# Minibinder mutations against a nitrate reductase delta subunit

The target is the nitrate reductase delta subunit from Sulfolobaceae, possibly a single domain of it.

Target sequence: MNLLEVIGDLLEYPREWIKRKETIMNLVSESLSPNKYLIFEFLKSVSNYKELDLEEIYVSTFDNSDYTTLYMTYYITGEEKSRAKTPKRGFLLAWLKSRTKVNSNELPDYLPLLLKYLSNTEDEEVKKLIQEPMKILSDRLKEKNSVFYPLVLAAYLELYGGEDRR

Starting binder sequence: PTSLEKLLNKLMPKLPAFQKRYDVDQDDLEKVVPMVYGGVNLFSLTEKEIDEGIEKFEQKAKEYGAEKRRRGQ

All structures and outcomes here are computed rather than measured, and each effect comes from comparing predicted interfaces.

## Round 1: M12V+Q26T+L42R

With M12V+Q26T+L42R, predicted binding is weakened relative to the parent, meaning the best design so far, here the starting binder. In binder helix 1, V12 keeps methionine's contact with target K88 but no longer reaches F91. Loop residue L42 rests on target W95, whereas R42 only grazes target R99. Binder position 26 stays marginal, and the pose shifts. Lost packing on the aromatic rings is a plausible cause.

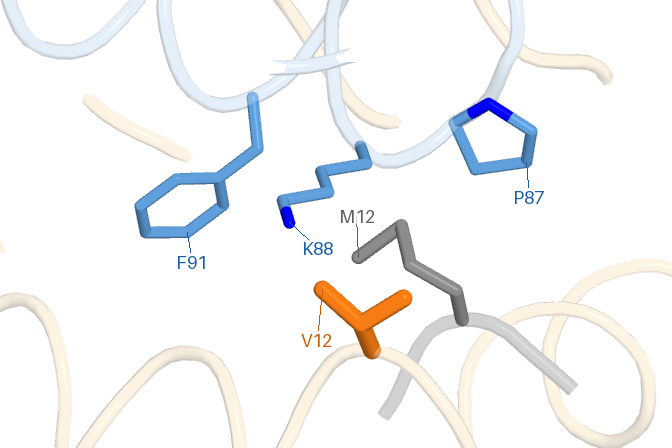
M12V beside target P87, K88 and F91, with the old side chain gray, the new one orange and target residues blue. The close-ups each come from a single predicted structure, whose polar contacts are dashed; only those that persist from model to model count as bonds in the text.

## Round 2: F43D

The F43D variant's affinity is estimated to be lower than the parent's. Binder loop residue F43 lies against target K128 and L129, and with aspartate there the binder cannot be placed reliably. A short, charged group is probably a poor partner for leucine and the hydrocarbon stem of lysine.

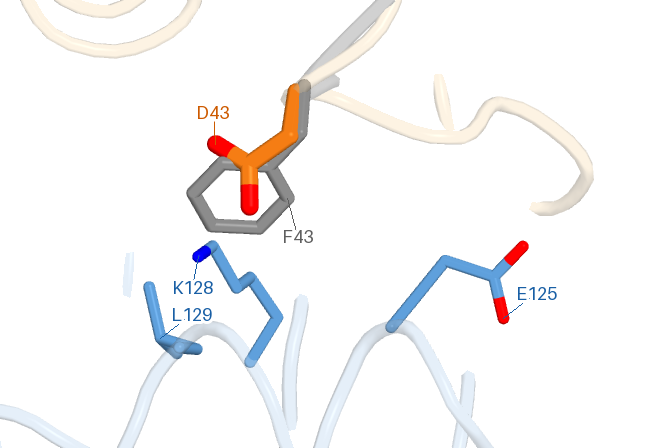
F43D with target E125, K128 and L129.

## Round 3: L8D+L42D

Modeling suggests that L8D+L42D greatly loosens binding compared with the parent. Binder L8 covers target K88 and F91, and binder L42 covers target W95, but the variant has no dependable pose. Burying carboxylates in either nonpolar spot is likely costly, though their effects cannot be separated.

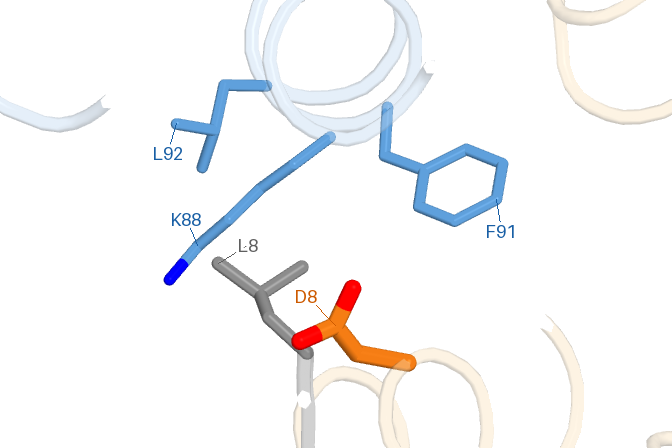
L8D with target K88, F91 and L92.

## Round 4: L11Y

For L11Y, computed binding is weaker than the parent's. Both leucine and tyrosine pack from helix 1 onto target F91. New contacts appear elsewhere, but binder L4 leaves target L92 and binder E30 loses its salt bridge to target K97. The larger ring may force an unhelpful adjustment of the interface.

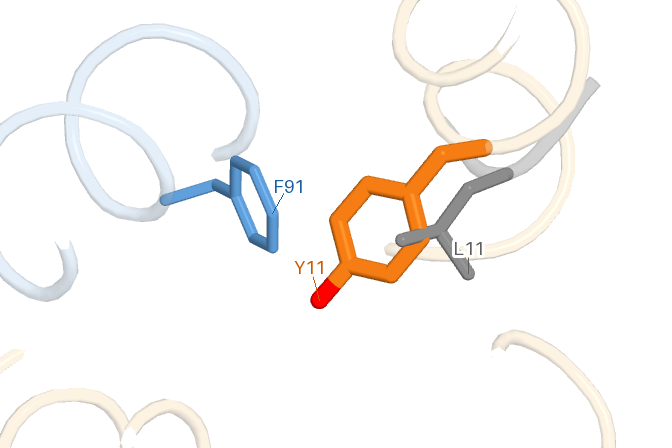
L11Y next to target F91.

## Round 5: D25T+Y37I

With D25T+Y37I, predicted binding improves, and the variant becomes the parent. In helix 2, Y37 packs against target F91 and has a backbone hydrogen bond to target W95, whereas I37 packs against both rings without that bond. Binder Q26 gains contacts with target K85 and P87, while binder P34 leaves target S98. Binder loop position 25 makes no lasting contact in either form. This comparison alone cannot say which mutation helps.

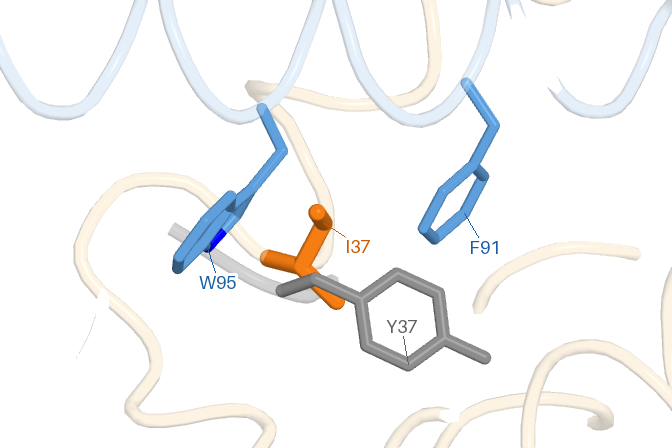
Y37I with target F91 and W95.

## Round 6: E49D+K60Q

The affinity of E49D+K60Q is estimated to fall below the parent's. Both positions are in binder helix 3, and neither engages the target before or after. Changes appear elsewhere, including binder V33 leaving target W95, but the contacts offer no direct explanation.

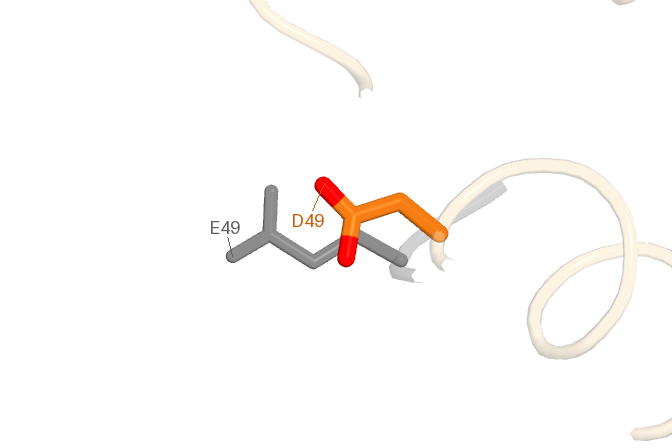
E49D, with no target residue near enough to draw.

## Round 7: M12D+V33M+L42W

Modeling suggests that M12D+V33M+L42W binds far more loosely than the parent. In the parent, M12 touches target P87, K88 and F91, binder V33 fits against target F91, A94 and W95, and binder L42 also meets that tryptophan. No trustworthy complex emerges for the variant. A buried charge, crowding by the larger side chains, or both could be responsible.

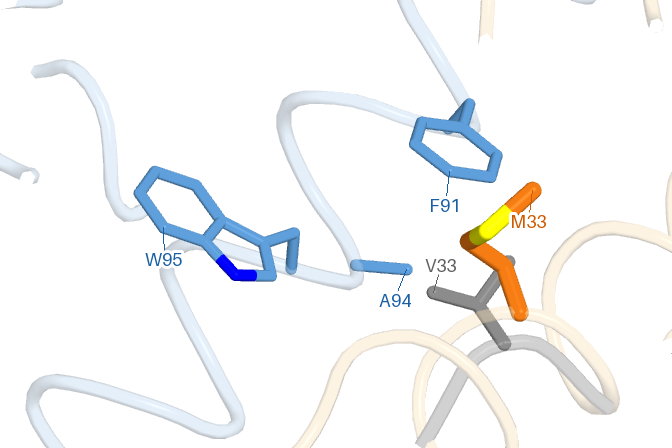
V33M, overlaid on the parent's pose, with target F91, A94 and W95.

## Round 8: M12Y

For M12Y, computed binding is much weaker than the parent's. Tyrosine still packs against target K88 and adds a hydrogen bond to its backbone, but gives up methionine's contacts with target P87 and F91. This single mutation suggests that a flexible nonpolar chain fits here better than a rigid ring, and that the added bond does not compensate.

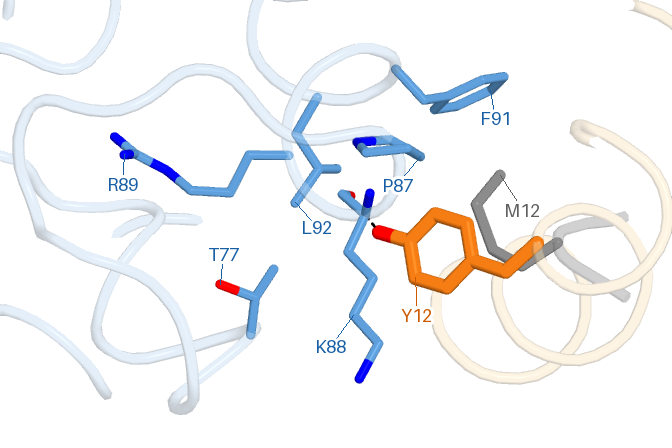
M12Y among target T77, P87, K88, R89, F91 and L92.

## Round 9: I37Y

With I37Y, predicted binding improves over the parent, and the mutation is carried forward. The restored tyrosine keeps target F91 and trades packing on target W95 for the backbone hydrogen bond. Binder N41 also regains a hydrogen bond to target E125. The new parent differs from the start only by D25T, so that mutation appears to account for the gain in round 5, although no direct contact explains why.

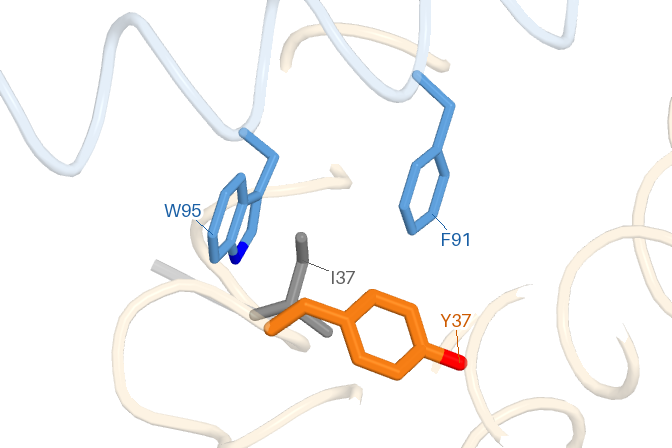
I37Y with target F91 and W95.

## Round 10: L11F+L15F

The L11F+L15F variant's estimated affinity is lower than the parent's. In helix 1, F11 keeps the contact with target F91, and F15 settles onto target P87, which L15 only brushes. However, binder E30 loses its salt bridge to target K85 and its packing on G90. Extra bulk on helix 1 may come at the expense of helix 2's fit.

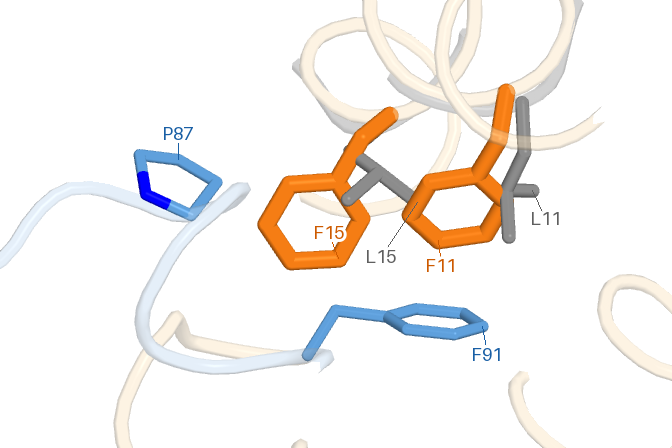
L11F+L15F with target P87 and F91.

## Round 11: K6R+L29F+N41R

The modeled complex suggests that K6R+L29F+N41R tightens binding, and this variant becomes the parent. Binder positions 6 and 29 have no stable target contact before or after. In the loop, R41 keeps asparagine's packing on target E125 but not its hydrogen bonds, while binder L42 and F43 gain backbone hydrogen bonds to that glutamate. A better-seated loop, perhaps helped by positive charge near the acid, could explain the gain, but no mutation is tested alone.

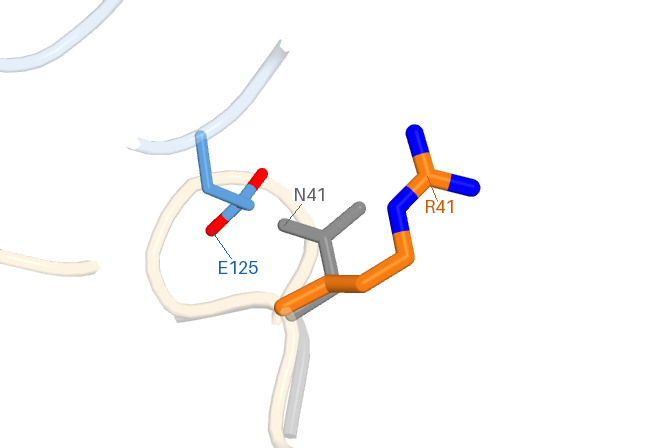
N41R beside target E125.

## Round 12: Q26L

For Q26L, computed binding is on par with that of the parent, which is retained. In helix 2, leucine preserves glutamine's packing on target P87 but cannot hydrogen-bond to the backbone of target K85. That bond therefore seems to contribute little.

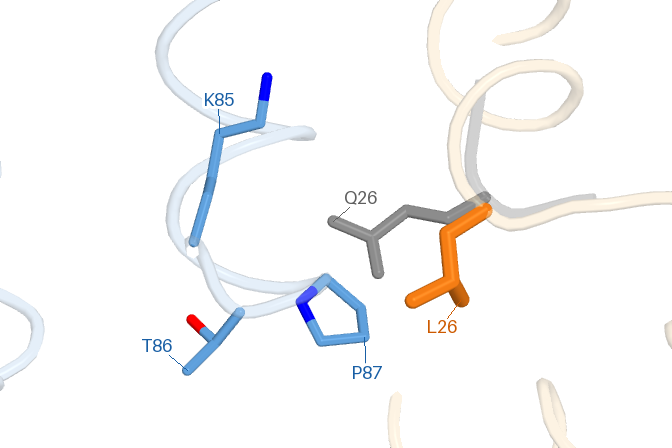
Q26L with target K85, T86 and P87.

## Round 13: L4Q+M12W+F43Y

With L4Q+M12W+F43Y, predicted binding is sharply weakened relative to the parent. Binder Q4 only skims target L92, where leucine packs, and binder W12 retains target K88 but loses P87 and F91. Binder Y43 keeps the contacts of phenylalanine. The helix 1 mutations are thus the likelier causes, with M12W echoing M12Y, though neither is isolated.

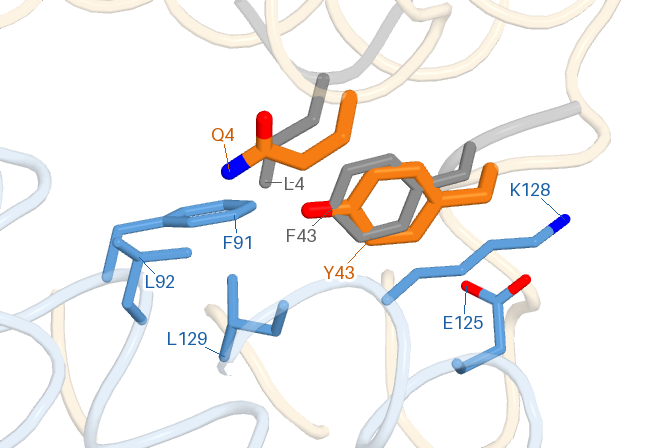
F43Y and L4Q with target F91, L92, E125, K128 and L129.

## Round 14: F29N+M35L+K48E

The affinity of F29N+M35L+K48E is estimated to be far below the parent's. None of these binder positions, in helices 2 and 3, holds a steady target contact in the parent, yet the variant's placement becomes uncertain. The contacts do not explain this, and an effect on the binder's own fold is one possibility.

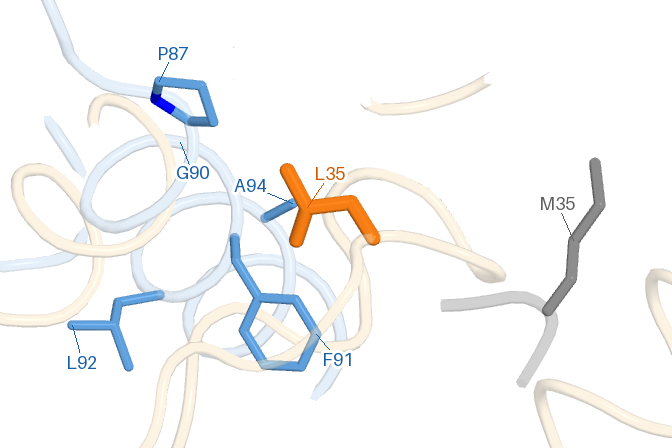
M35L, overlaid on the parent's pose, with target P87, G90, F91, L92 and A94.

## Round 15: E30W+Y37R+G39R

The modeled complex suggests that E30W+Y37R+G39R greatly loosens binding versus the parent. Binder W30 stays on target G90 but forfeits the salt bridge to K85. Binder R37 loses tyrosine's hold on target F91 and W95, while binder position 39 remains at the fringe of target R99. The lost contacts may be compounded by added positive charge near an already basic target helix.

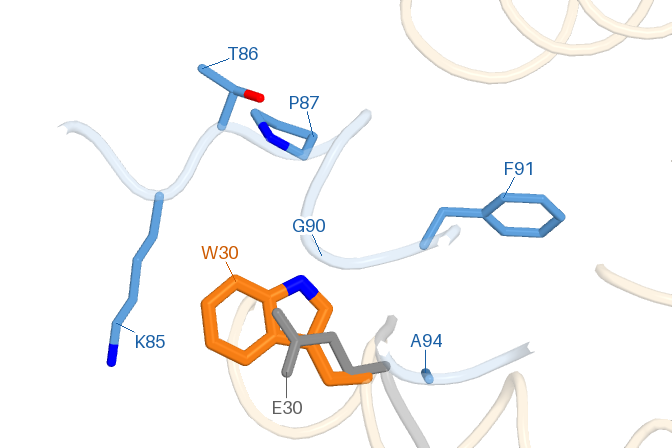
E30W with target K85, T86, P87, G90, F91 and A94.

## Round 16: L8K+Q26R+F43N

For L8K+Q26R+F43N, computed binding is much weaker than the parent's, and no reliable pose is found. The mutations put positive charges where the parent meets target K88 and K85, and remove the ring that covers target K128 and L129. Charge repulsion and lost nonpolar packing are both plausible contributors.

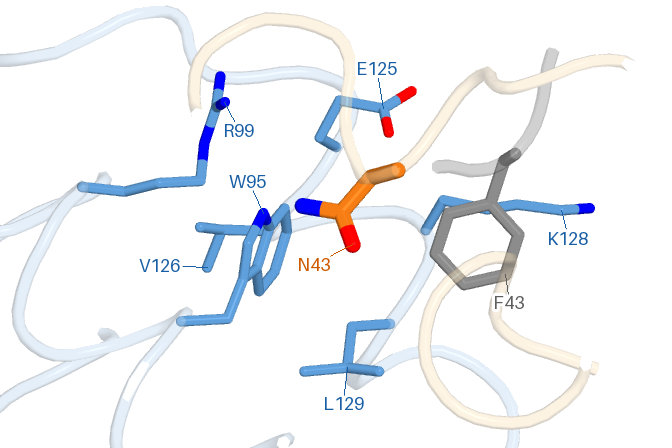
F43N, overlaid on the parent's pose, with target W95, R99, E125, V126, K128 and L129.

## Round 17: Q26I+P34N+F43M

With Q26I+P34N+F43M, predicted binding drops far below the parent's, leaving no well-defined complex. Since leucine is tolerated at binder position 26, isoleucine seems the least likely cause. Binder P34 only brushes target S98 but may shape helix 2, and methionine may not replace the flat ring of binder F43 against target K128 and L129.

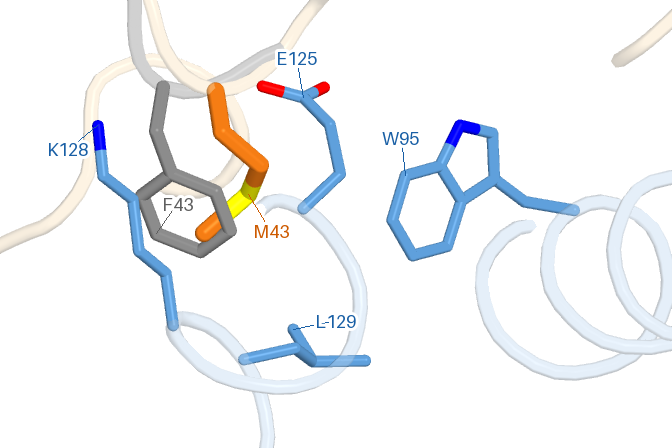
F43M with target W95, E125, K128 and L129.

## Round 18: L8Y+Q26H+E30L

The L8Y+Q26H+E30L variant's affinity is estimated to be much lower than the parent's. Binder Y8 keeps leucine's contacts and adds packing on target L92 and a hydrogen bond to the backbone of target K88, but binder M12 loses target F91. Binder H26 and L30 keep their packing while losing their polar links to target K85. These losses apparently outweigh the new contacts.

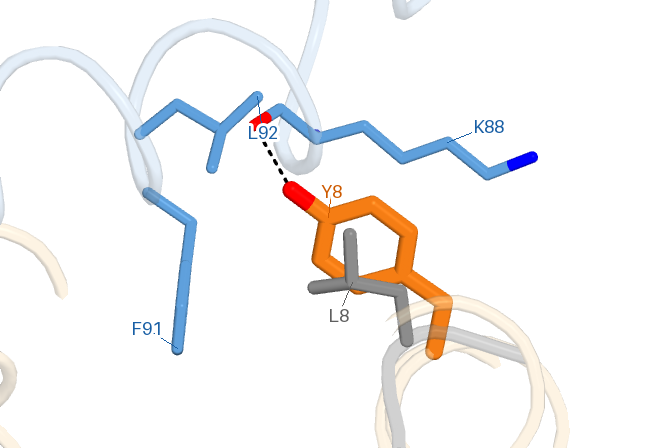
L8Y with target K88, F91 and L92.

## Round 19: D27E+G65A

The modeled complex suggests that D27E+G65A leaves binding essentially unchanged, so the parent stays. Neither binder position, in helices 2 and 3 respectively, engages the target before or after. Binder Q26 loses its hydrogen bond to target K85, again at no evident cost.

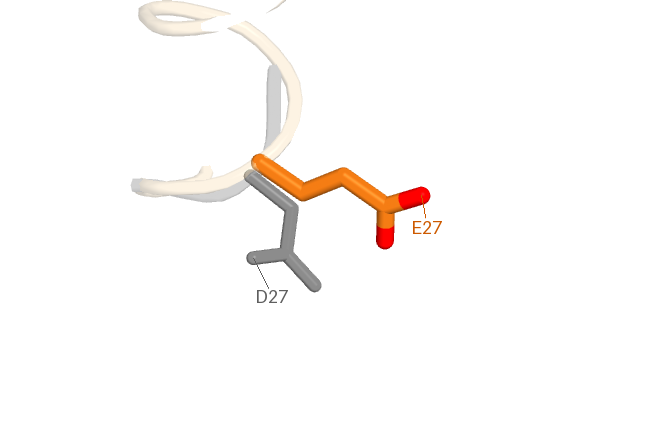
D27E, with no target residue near enough to draw.

## The final design and what the target wants

The best design is the round 11 variant, which carries K6R+D25T+L29F+N41R and is predicted to bind far better than the start, with a confidently modeled interface.

Final binder sequence: PTSLERLLNKLMPKLPAFQKRYDVTQDDFEKVVPMVYGGVRLFSLTEKEIDEGIEKFEQKAKEYGAEKRRRGQ

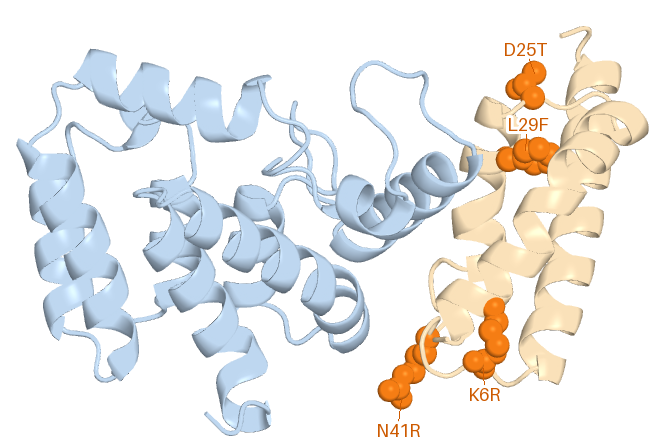
The whole final complex, with the target pale blue, the binder pale orange and side chains that differ from the start as orange spheres.

The predictions favor a nonpolar face wrapped around target F91 and W95. On binder helix 1, this means leucines at 4, 8 and 11 and a flexible methionine at 12, together covering target P87, K88, F91 and L92. On helix 2, compact V33 sits against target F91, A94 and W95, and tyrosine is preferred to isoleucine at binder position 37. Acidic E30 on the binder pairs with target K85, although its value is never isolated, and binder position 26 accepts either glutamine or leucine.

In the binder loop, the favored arrangement places L42 on target W95 and the ring of F43 on target K128 and L129, with backbone hydrogen bonds to target E125 and binder R41 alongside. The other retained mutations make no steady target contact, so positions outside the interface can matter too.

The predictions disfavor charged side chains at binder positions 8, 12, 42 and 43, and aromatic replacements along the contact face of helix 1, though much of this evidence comes from combined mutations. Above all, they favor preserving the packing on target F91 over adding a hydrogen bond nearby.